User: What kind of surface does this nanobody cover on its target, a bacterial DUF1579 domain-containing protein?

Target: MQTEQQKEHAWLMKLCGDWTSKGEMAGEPGKPAETWESTERVSPVGDIWVQCEGRTEMKDGTIGTTVMTLGYDPATKEFVGNFIASMMTHMWIYEGALDAAEKVLTLNTEGPDFGKPGTYAKYKDVIEIIDDDHRTLTSWMHTDDGNWNQIMRADYSRKK

Starting nanobody: DVQLVESGGGLVQPGGSLRLSCAASGFTARSYALGWFRQAPGKEREFIGAIIGLDFPAFYAVSVKGRFTISRDNSKNTLYLQMNSLRPEDTAVYYCAAISMSRSPEYKNKAYWGQGTLVTVSS

Computed backbone of the complex, before any changes:
Amino acid sequence: MQTEQQKEHAWLMKLCGDWTSKGEMAGEPGKPAETWESTERVSPVGDIWVQCEGRTEMKDGTIGTTVMTLGYDPATKEFVGNFIASMMTHMWIYEGALDAAEKVLTLNTEGPDFGKPGTYAKYKDVIEIIDDDHRTLTSWMHTDDGNWNQIMRADYSRKK
Amino acid sequence: DVQLVESGGGLVQPGGSLRLSCAASGFTARSYALGWFRQAPGKEREFIGAIIGLDFPAFYAVSVKGRFTISRDNSKNTLYLQMNSLRPEDTAVYYCAAISMSRSPEYKNKAYWGQGTLVTVSS
Repeated sequence: MQTEQQKEHAWLMKLCGDWTSKGEMAGEPGKPAETWESTERVSPVGDIWVQCEGRTEMKDGTIGTTVMTLGYDPATKEFVGNFIASMMTHMWIYEGALDAAEKVLTLNTEGPDFGKPGTYAKYKDVIEIIDDDHRTLTSWMHTDDGNWNQIMRADYSRKK
Repeated sequence: DVQLVESGGGLVQPGGSLRLSCAASGFTARSYALGWFRQAPGKEREFIGAIIGLDFPAFYAVSVKGRFTISRDNSKNTLYLQMNSLRPEDTAVYYCAAISMSRSPEYKNKAYWGQGTLVTVSS
């Protein structure tokens, strides 16, 4: 039985290719912030999944690696996926949705609440397509006051 | 056998600097976040910042951004807090914590605490 590709799967395929990125943790204007540069290769798995493999040279000269896997479940009408990284053993599990303009994918997840050790917090990772050659990834943490604090931003540029 | 031992506290004048250390042992670094907290007299314990796993960049509470820097020496399994431009309001007992990132029910949401080190900012 063949799986028919949906428009949401085709949207994910727009991410395919080779990318460079510049990332930063949230900080104050005019103060040093932690920044890094990475490469990412996004490959299709069939025509309904993408696998995003990131690489970053760490301060000690070793290579940090990340894998984000994204798909879409037509039965539930949700984007699904996960994120893993070589520096941690926690797997982030995603459920997500694309906005009406089909530019912004919001991936909801959960993990430790570092301000309240022993509890979990809601997080989201947001992928925004700017144009064919530029996209962003932002990470957000939900706070007790009901707001979302951005904790990380990465700007991606396609390698040609 | 998770153990966390803070050191480096003391008396410092306003505007001064101090570096705290947390010697950590008994756990797998990639399965924990290491963080700094403080508790001033009569107040609730306050989050300062943390490092997730080995080399994920540190993140900070808004109240200390730009003045405090967290770093980690993985070869010594030691977490550091560099505090600059200290104010009397920074007077507190400072705690190191190891926060489990495990999904296993046995370890999920576990956190381990050091005994604390006192920092007094006073003329």

Model: It covers a largely nonpolar patch of strands and loops. CDR2 lies against target Met25, Trp36 and Met58, and all three CDRs meet the target loop from Met87 to Met91. CDR and framework residues together surround the target stretch from Phe114 to Tyr120. Numbering runs sequentially along each chain, with no antibody scheme. The structures here are computed models, so every effect on binding is a prediction rather than a measurement.

User: Call the best design at any point the parent. What do p.Ile52Ala and p.Gly53Tyr do to the starting nanobody?

Model: In CDR2, Ile52 rests on target Met88 and Phe114, while Gly53 grazes target Met87. The pair is predicted to impair binding. No reliable pose emerges, so lost packing and crowding by the tyrosine are only possible explanations.

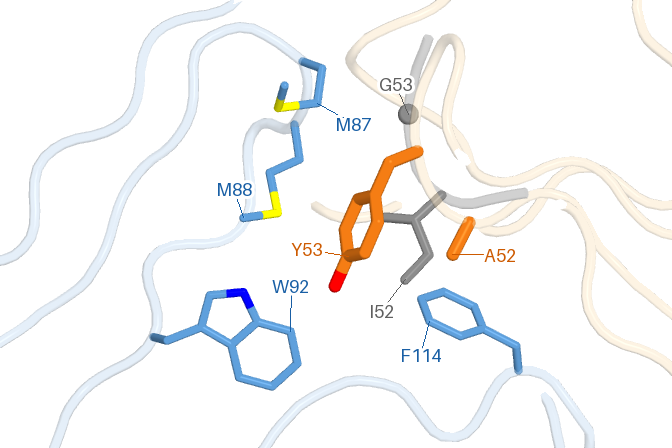
The sites of p.Ile52Ala and p.Gly53Tyr, with old side chains gray, new ones orange, and target Met87, Met88, Trp92 and Phe114 blue. Dashes in these pictures mark polar contacts in a single prediction; some don't hold up in repeat predictions, and the text doesn't count them.

User: What about p.Arg30Ala with p.Arg103Pro?

Model: Arg30 in CDR1 lies along target Met87 and Met88 and hydrogen-bonds to Thr89 through its backbone. Arg103 in CDR3 contacts target His90 and bonds to the backbone of Met91. Predicted affinity is lower. The complex cannot be placed with confidence, but both mutations remove long side chains from the same target loop, and either could be responsible.

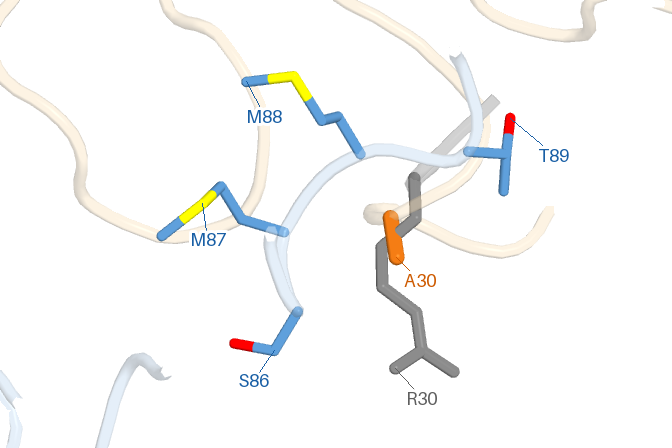
The p.Arg30Ala site beside target Ser86, Met87, Met88 and Thr89.

User: And p.Arg30Gly with p.Phe59Trp?

Model: Arg30 has the contacts just described, and Phe59 in CDR2 leans on target Phe114. This variant is predicted to bind more weakly, again without a trustworthy pose. Glycine may loosen CDR1, or tryptophan may be too bulky.

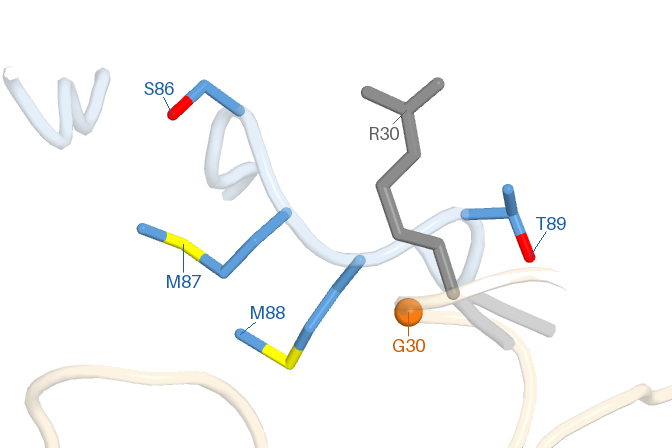
The p.Arg30Gly site with target Ser86 through Thr89.

User: How does a round with p.Ile99Phe and p.Lys108Tyr go?

Model: Both are in CDR3, where Ile99 touches target Phe114 and Pro117, and Lys108 lies against target Tyr120. Predicted affinity is about the same, so the parent stays. The nanobody adopts a different pose, with Phe99 only brushing target Phe114 and Tyr108 meeting target Met87, Met88 and Phe114. The new aromatic packing may offset what is lost.

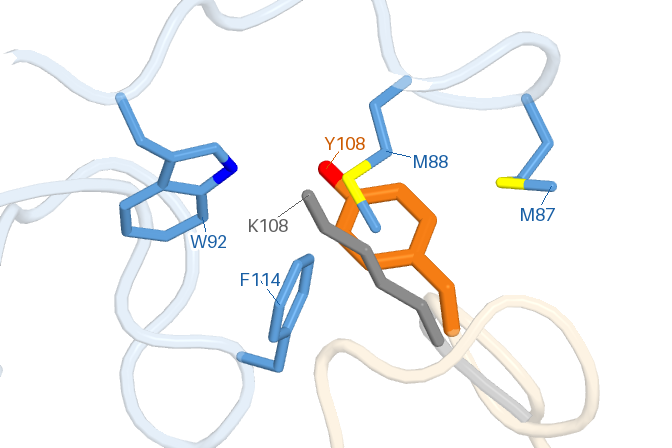
The p.Lys108Tyr site, with the old binder laid onto the new pose, near target Met87, Met88, Trp92 and Phe114.

User: What does p.Pro57Phe do?

Model: Pro57 in CDR2 sits against target Met25, Glu34 and Trp36. The mutant is predicted to bind far more tightly and becomes the parent. Phe57 contacts target Met25 and Trp36, binder Phe56 now reaches that tryptophan too, and binder Asp55 gains packing and a backbone hydrogen bond with target Lys59. An aromatic ring probably suits the methionine and indole better than proline does, and the loop may settle differently without proline's constraint. That apparently outweighs losing some contacts with target Met87, Met88 and Thr89.

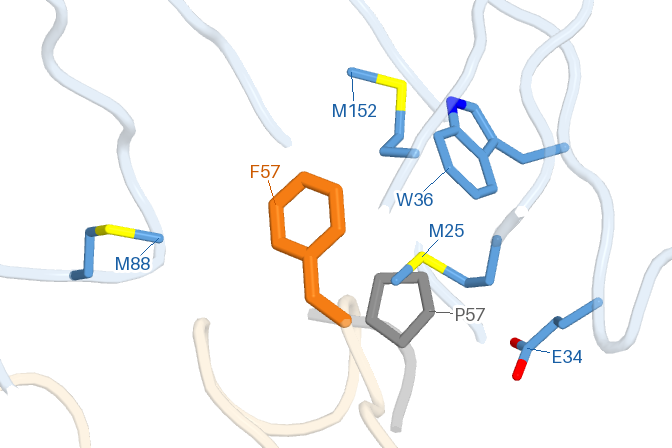
The p.Pro57Phe site among target Met25, Glu34, Trp36, Met88 and Met152.

User: On that parent, what about p.Leu54Ile?

Model: Leu54 in CDR2 rests on target Met87. The predicted effect is negative. Ile54 makes a backbone hydrogen bond with that methionine in place of the packing. Binder Phe56 trades target Trp36 for Phe83 and Met88, and binder Asp55 loses target Lys59. Branching next to the backbone may shift the loop into a less favorable arrangement.

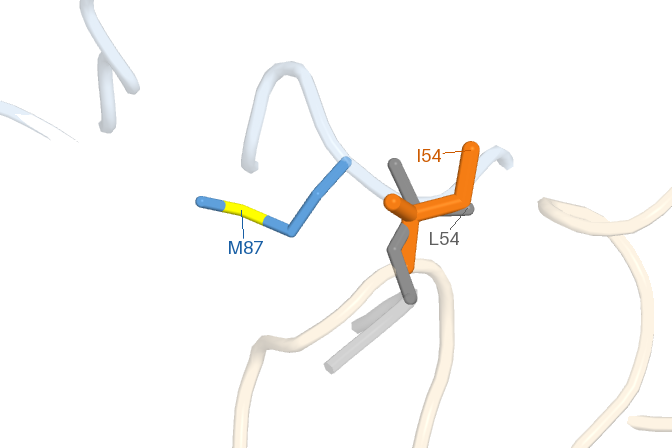
The p.Leu54Ile site next to target Met87.

User: What happens with p.Gly53Ala and p.Lys108Arg?

Model: Gly53 skims target Met58, Met87 and Met88, and Lys108 still lies on target Tyr120. Predicted binding is essentially unchanged, and neither mutation is kept. Ala53 settles against target Met87 and Arg108 retains the tyrosine contact, while binder Asp55 loses its packing on target Lys59. These small differences may cancel.

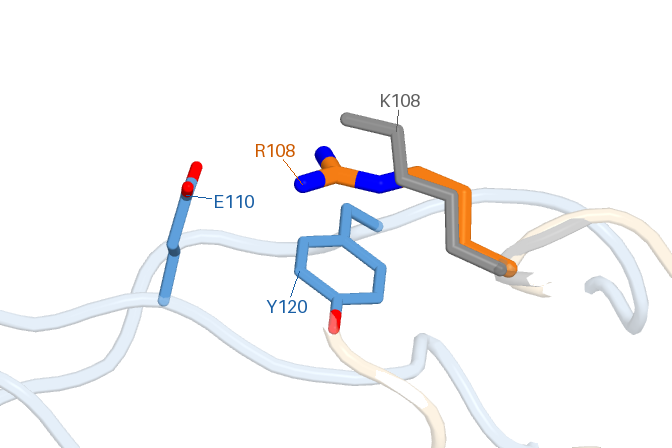
The p.Lys108Arg site with target Glu110 and Tyr120.

User: And p.Gly53Ala alone?

Model: The glycine has only those glancing methionine contacts. The predicted effect is neutral, leaving the parent in place. The added methyl group reaches target Met87, so there seems to be room for it but little reward.

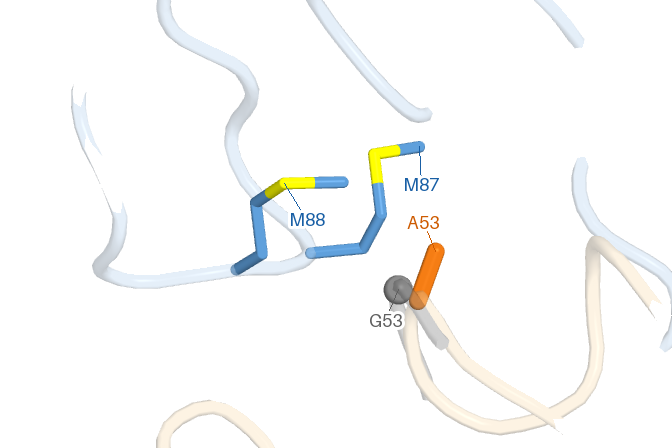
The p.Gly53Ala site beside target Met87 and Met88.

User: What if p.Gly53Ala comes with p.Ala111Val?

Model: Alongside the same glycine, this changes Ala111 in CDR3, which touches target Pro117. Predicted affinity is higher, and both mutations enter the parent. Ala53 meets target Met87 and Val111 stays on target Pro117, though packing on target Gly115 and Lys59 thins. Since p.Gly53Ala alone is neutral, valine appears to make the difference, at least in this pairing, perhaps by covering the proline ring more fully.

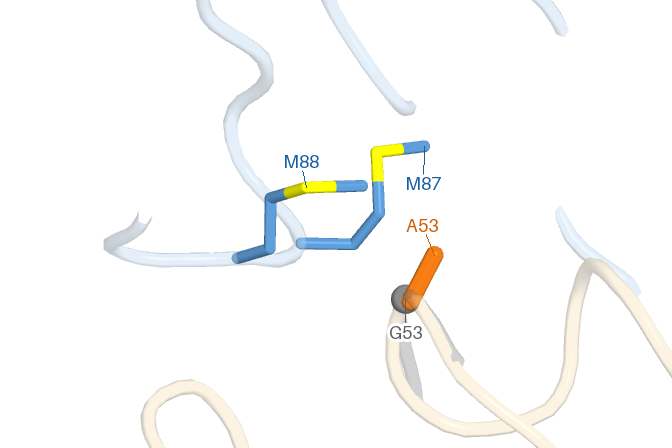
Target Met87 and Met88 around the p.Gly53Ala site.

User: How does p.Asn109Ser fare?

Model: Asn109 in CDR3 lies against target Gly118. Predicted affinity holds about level, so asparagine stays. Serine makes the same contact, suggesting that the amide is not essential.

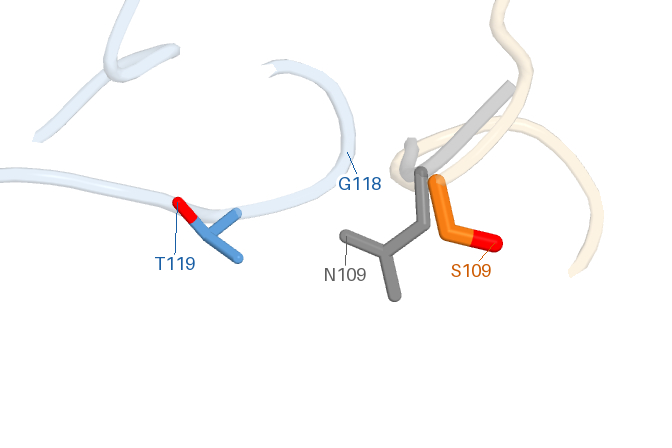
The p.Asn109Ser site near target Gly118 and Thr119.

User: What about p.Phe56Trp with p.Ser102Asp?

Model: Phe56 in CDR2 nestles among target Trp36, Thr56 and Met58, and Ser102 in CDR3 has a backbone hydrogen bond to target Tyr120. Together they are predicted to impair binding. The pose shifts, with Trp56 exchanging target Met58 for Thr66 and Met87, and Asp102 just grazing target Thr89. Binder Arg30 also loses target Ser86, Met87 and Met88. The larger ring or the new charge could drive this displacement.

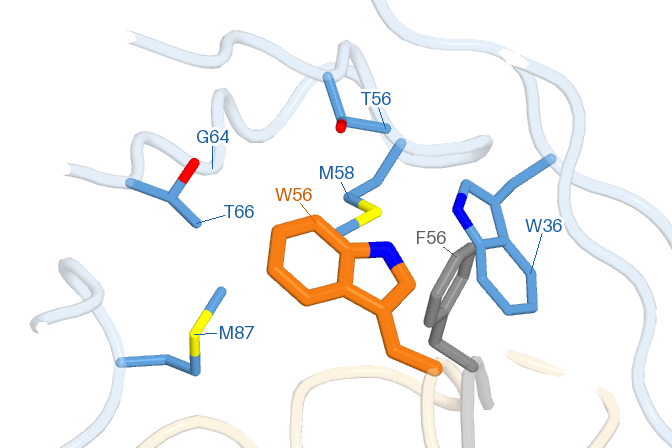
The p.Phe56Trp site, with the old binder laid onto the new pose, among target Trp36, Thr56, Met58, Thr66 and Met87.

User: What does p.Ala33Phe do?

Model: Ala33 in CDR1 touches target Phe114. The mutant is predicted to bind more weakly. Phe33 reaches target Pro112 as well as Phe114, but binder Met101 leaves that phenylalanine and picks up target Met88. The ring probably competes for space that CDR3 already fills.

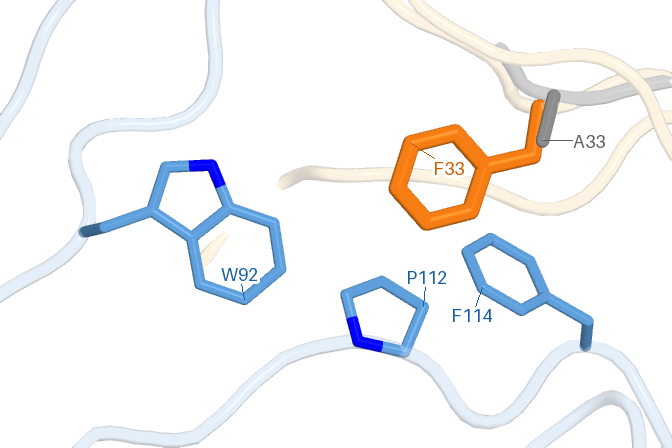
The p.Ala33Phe site with target Trp92, Pro112 and Phe114.

User: And p.Ala33Gly with p.Lys108Arg?

Model: Ala33 contacts target Phe114, and Lys108 contacts target Tyr120. The predicted effect is positive, and this variant becomes the parent. Gly33 scarcely reaches the phenylalanine and Arg108 remains on the tyrosine, so the contacts offer no clear explanation. Glycine may relieve crowding, or arginine's flat guanidinium may suit the aromatic ring. The earlier neutral round with p.Lys108Arg points toward glycine, but its parent differs, so the credit stays with the pair.

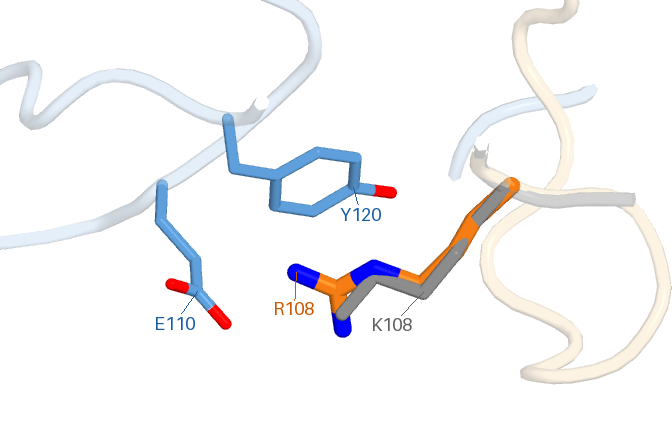
Target Glu110 and Tyr120 around the p.Lys108Arg site.

User: What follows from p.Arg108Phe?

Model: Arg108 lies along target Tyr120. Predicted affinity is far lower. Phe108 loses that packing and has a backbone hydrogen bond with target Gly118 instead. A long, flexible, positive side chain seems to fit here, possibly through cation–π attraction to the tyrosine and the nearby charge of target Glu110.

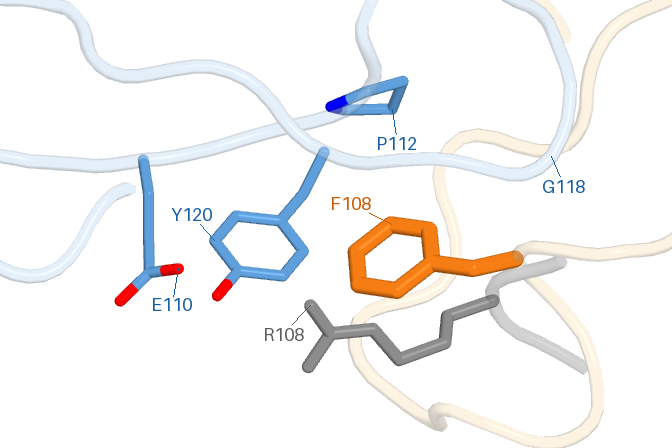
The p.Arg108Phe site with target Glu110, Pro112, Gly118 and Tyr120.

User: How about p.Leu54Ile with p.Met101Phe?

Model: Leu54 rests on target Met87. Met101 in CDR3 touches target His90 and Phe114, with a backbone hydrogen bond to the histidine. This pair is predicted to bind much more weakly. Ile54 keeps its methionine contact and Phe101 adds target Met88 and Pro112, but binder Ser31, Ala53 and Arg103 lose contacts with target Thr89, Met87 and His90, respectively. The rigid ring may wedge its neighbors away, although p.Leu54Ile is unfavorable alone on an earlier parent and may share the blame.

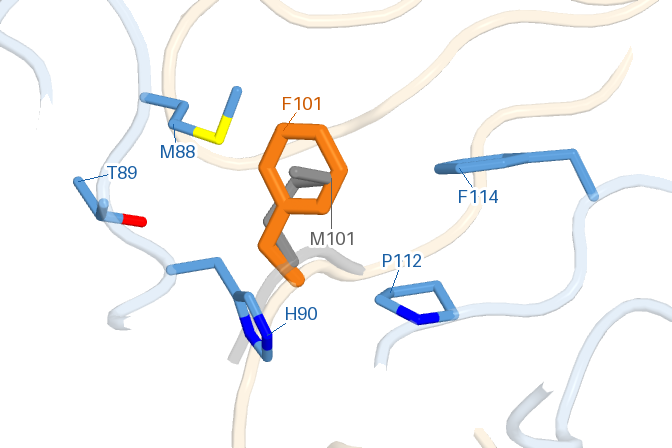
The p.Met101Phe site among target Met88, Thr89, His90, Pro112 and Phe114.

User: And p.Leu54Ile with p.Arg103Asp?

Model: Leu54 again starts on target Met87, while Arg103 stretches across target His90, Met91 and Ile93 and bonds to the Met91 backbone. The predicted effect is negative. Ile54 stays on the methionine. Asp103 hydrogen-bonds to target His90 and Met91 but loses the packing on Met91 and Ile93, and binder Ser31 and Ser102 lose their bonds to target Thr89 and Tyr120. Aspartate may be too short, though its effect cannot be separated from the isoleucine's.

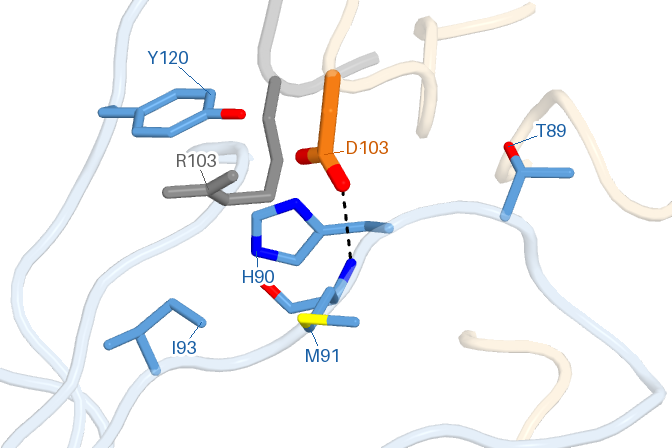
The p.Arg103Asp site with target Thr89, His90, Met91, Ile93 and Tyr120.

User: Which design is best overall?

Model: It is the parent carrying p.Ala33Gly, p.Gly53Ala, p.Pro57Phe, p.Lys108Arg and p.Ala111Val. Its interface is modeled with confidence, and it is predicted to bind far more tightly than the starting nanobody.

Final nanobody: DVQLVESGGGLVQPGGSLRLSCAASGFTARSYGLGWFRQAPGKEREFIGAIIALDFFAFYAVSVKGRFTISRDNSKNTLYLQMNSLRPEDTAVYYCAAISMSRSPEYRNKVYWGQGTLVTVSS

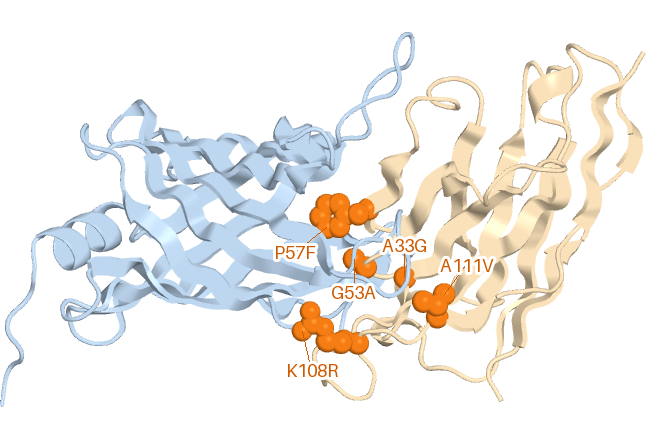
The whole final complex, with the target pale blue, the binder pale orange, and side chains that differ from the start as orange spheres.

User: So what does this target want from a binder?

Model: The predictions favor nonpolar packing of carefully matched size. The clearest case is binder Phe57 against target Met25 and Trp36, with binder Phe56 alongside. Valine at binder position 111 is favored over alanine on target Pro117, which framework Phe37 and Trp113 also cover. Binder Phe47, Ile52, Phe59, Ile99 and Met101 enclose target Phe114, where binder position 33 is best kept small.

Long, positive side chains hold the remaining surface, with binder Arg30 and Arg103 along the target's Ser86 to Ile93 stretch, and arginine or lysine at binder position 108 on target Tyr120. The binder tolerates glycine or alanine at 53, and asparagine or serine at 109.

The predictions argue against phenylalanine at binder positions 33 and 108, and isoleucine in place of Leu54. Less certainly, because the mutations come in pairs, they disfavor shortening binder Arg30, Ile52 or Arg103, or putting bulkier aromatics at 53, 56, 59 or 101. A larger side chain that adds contacts can still lower predicted affinity when its neighbors lose theirs.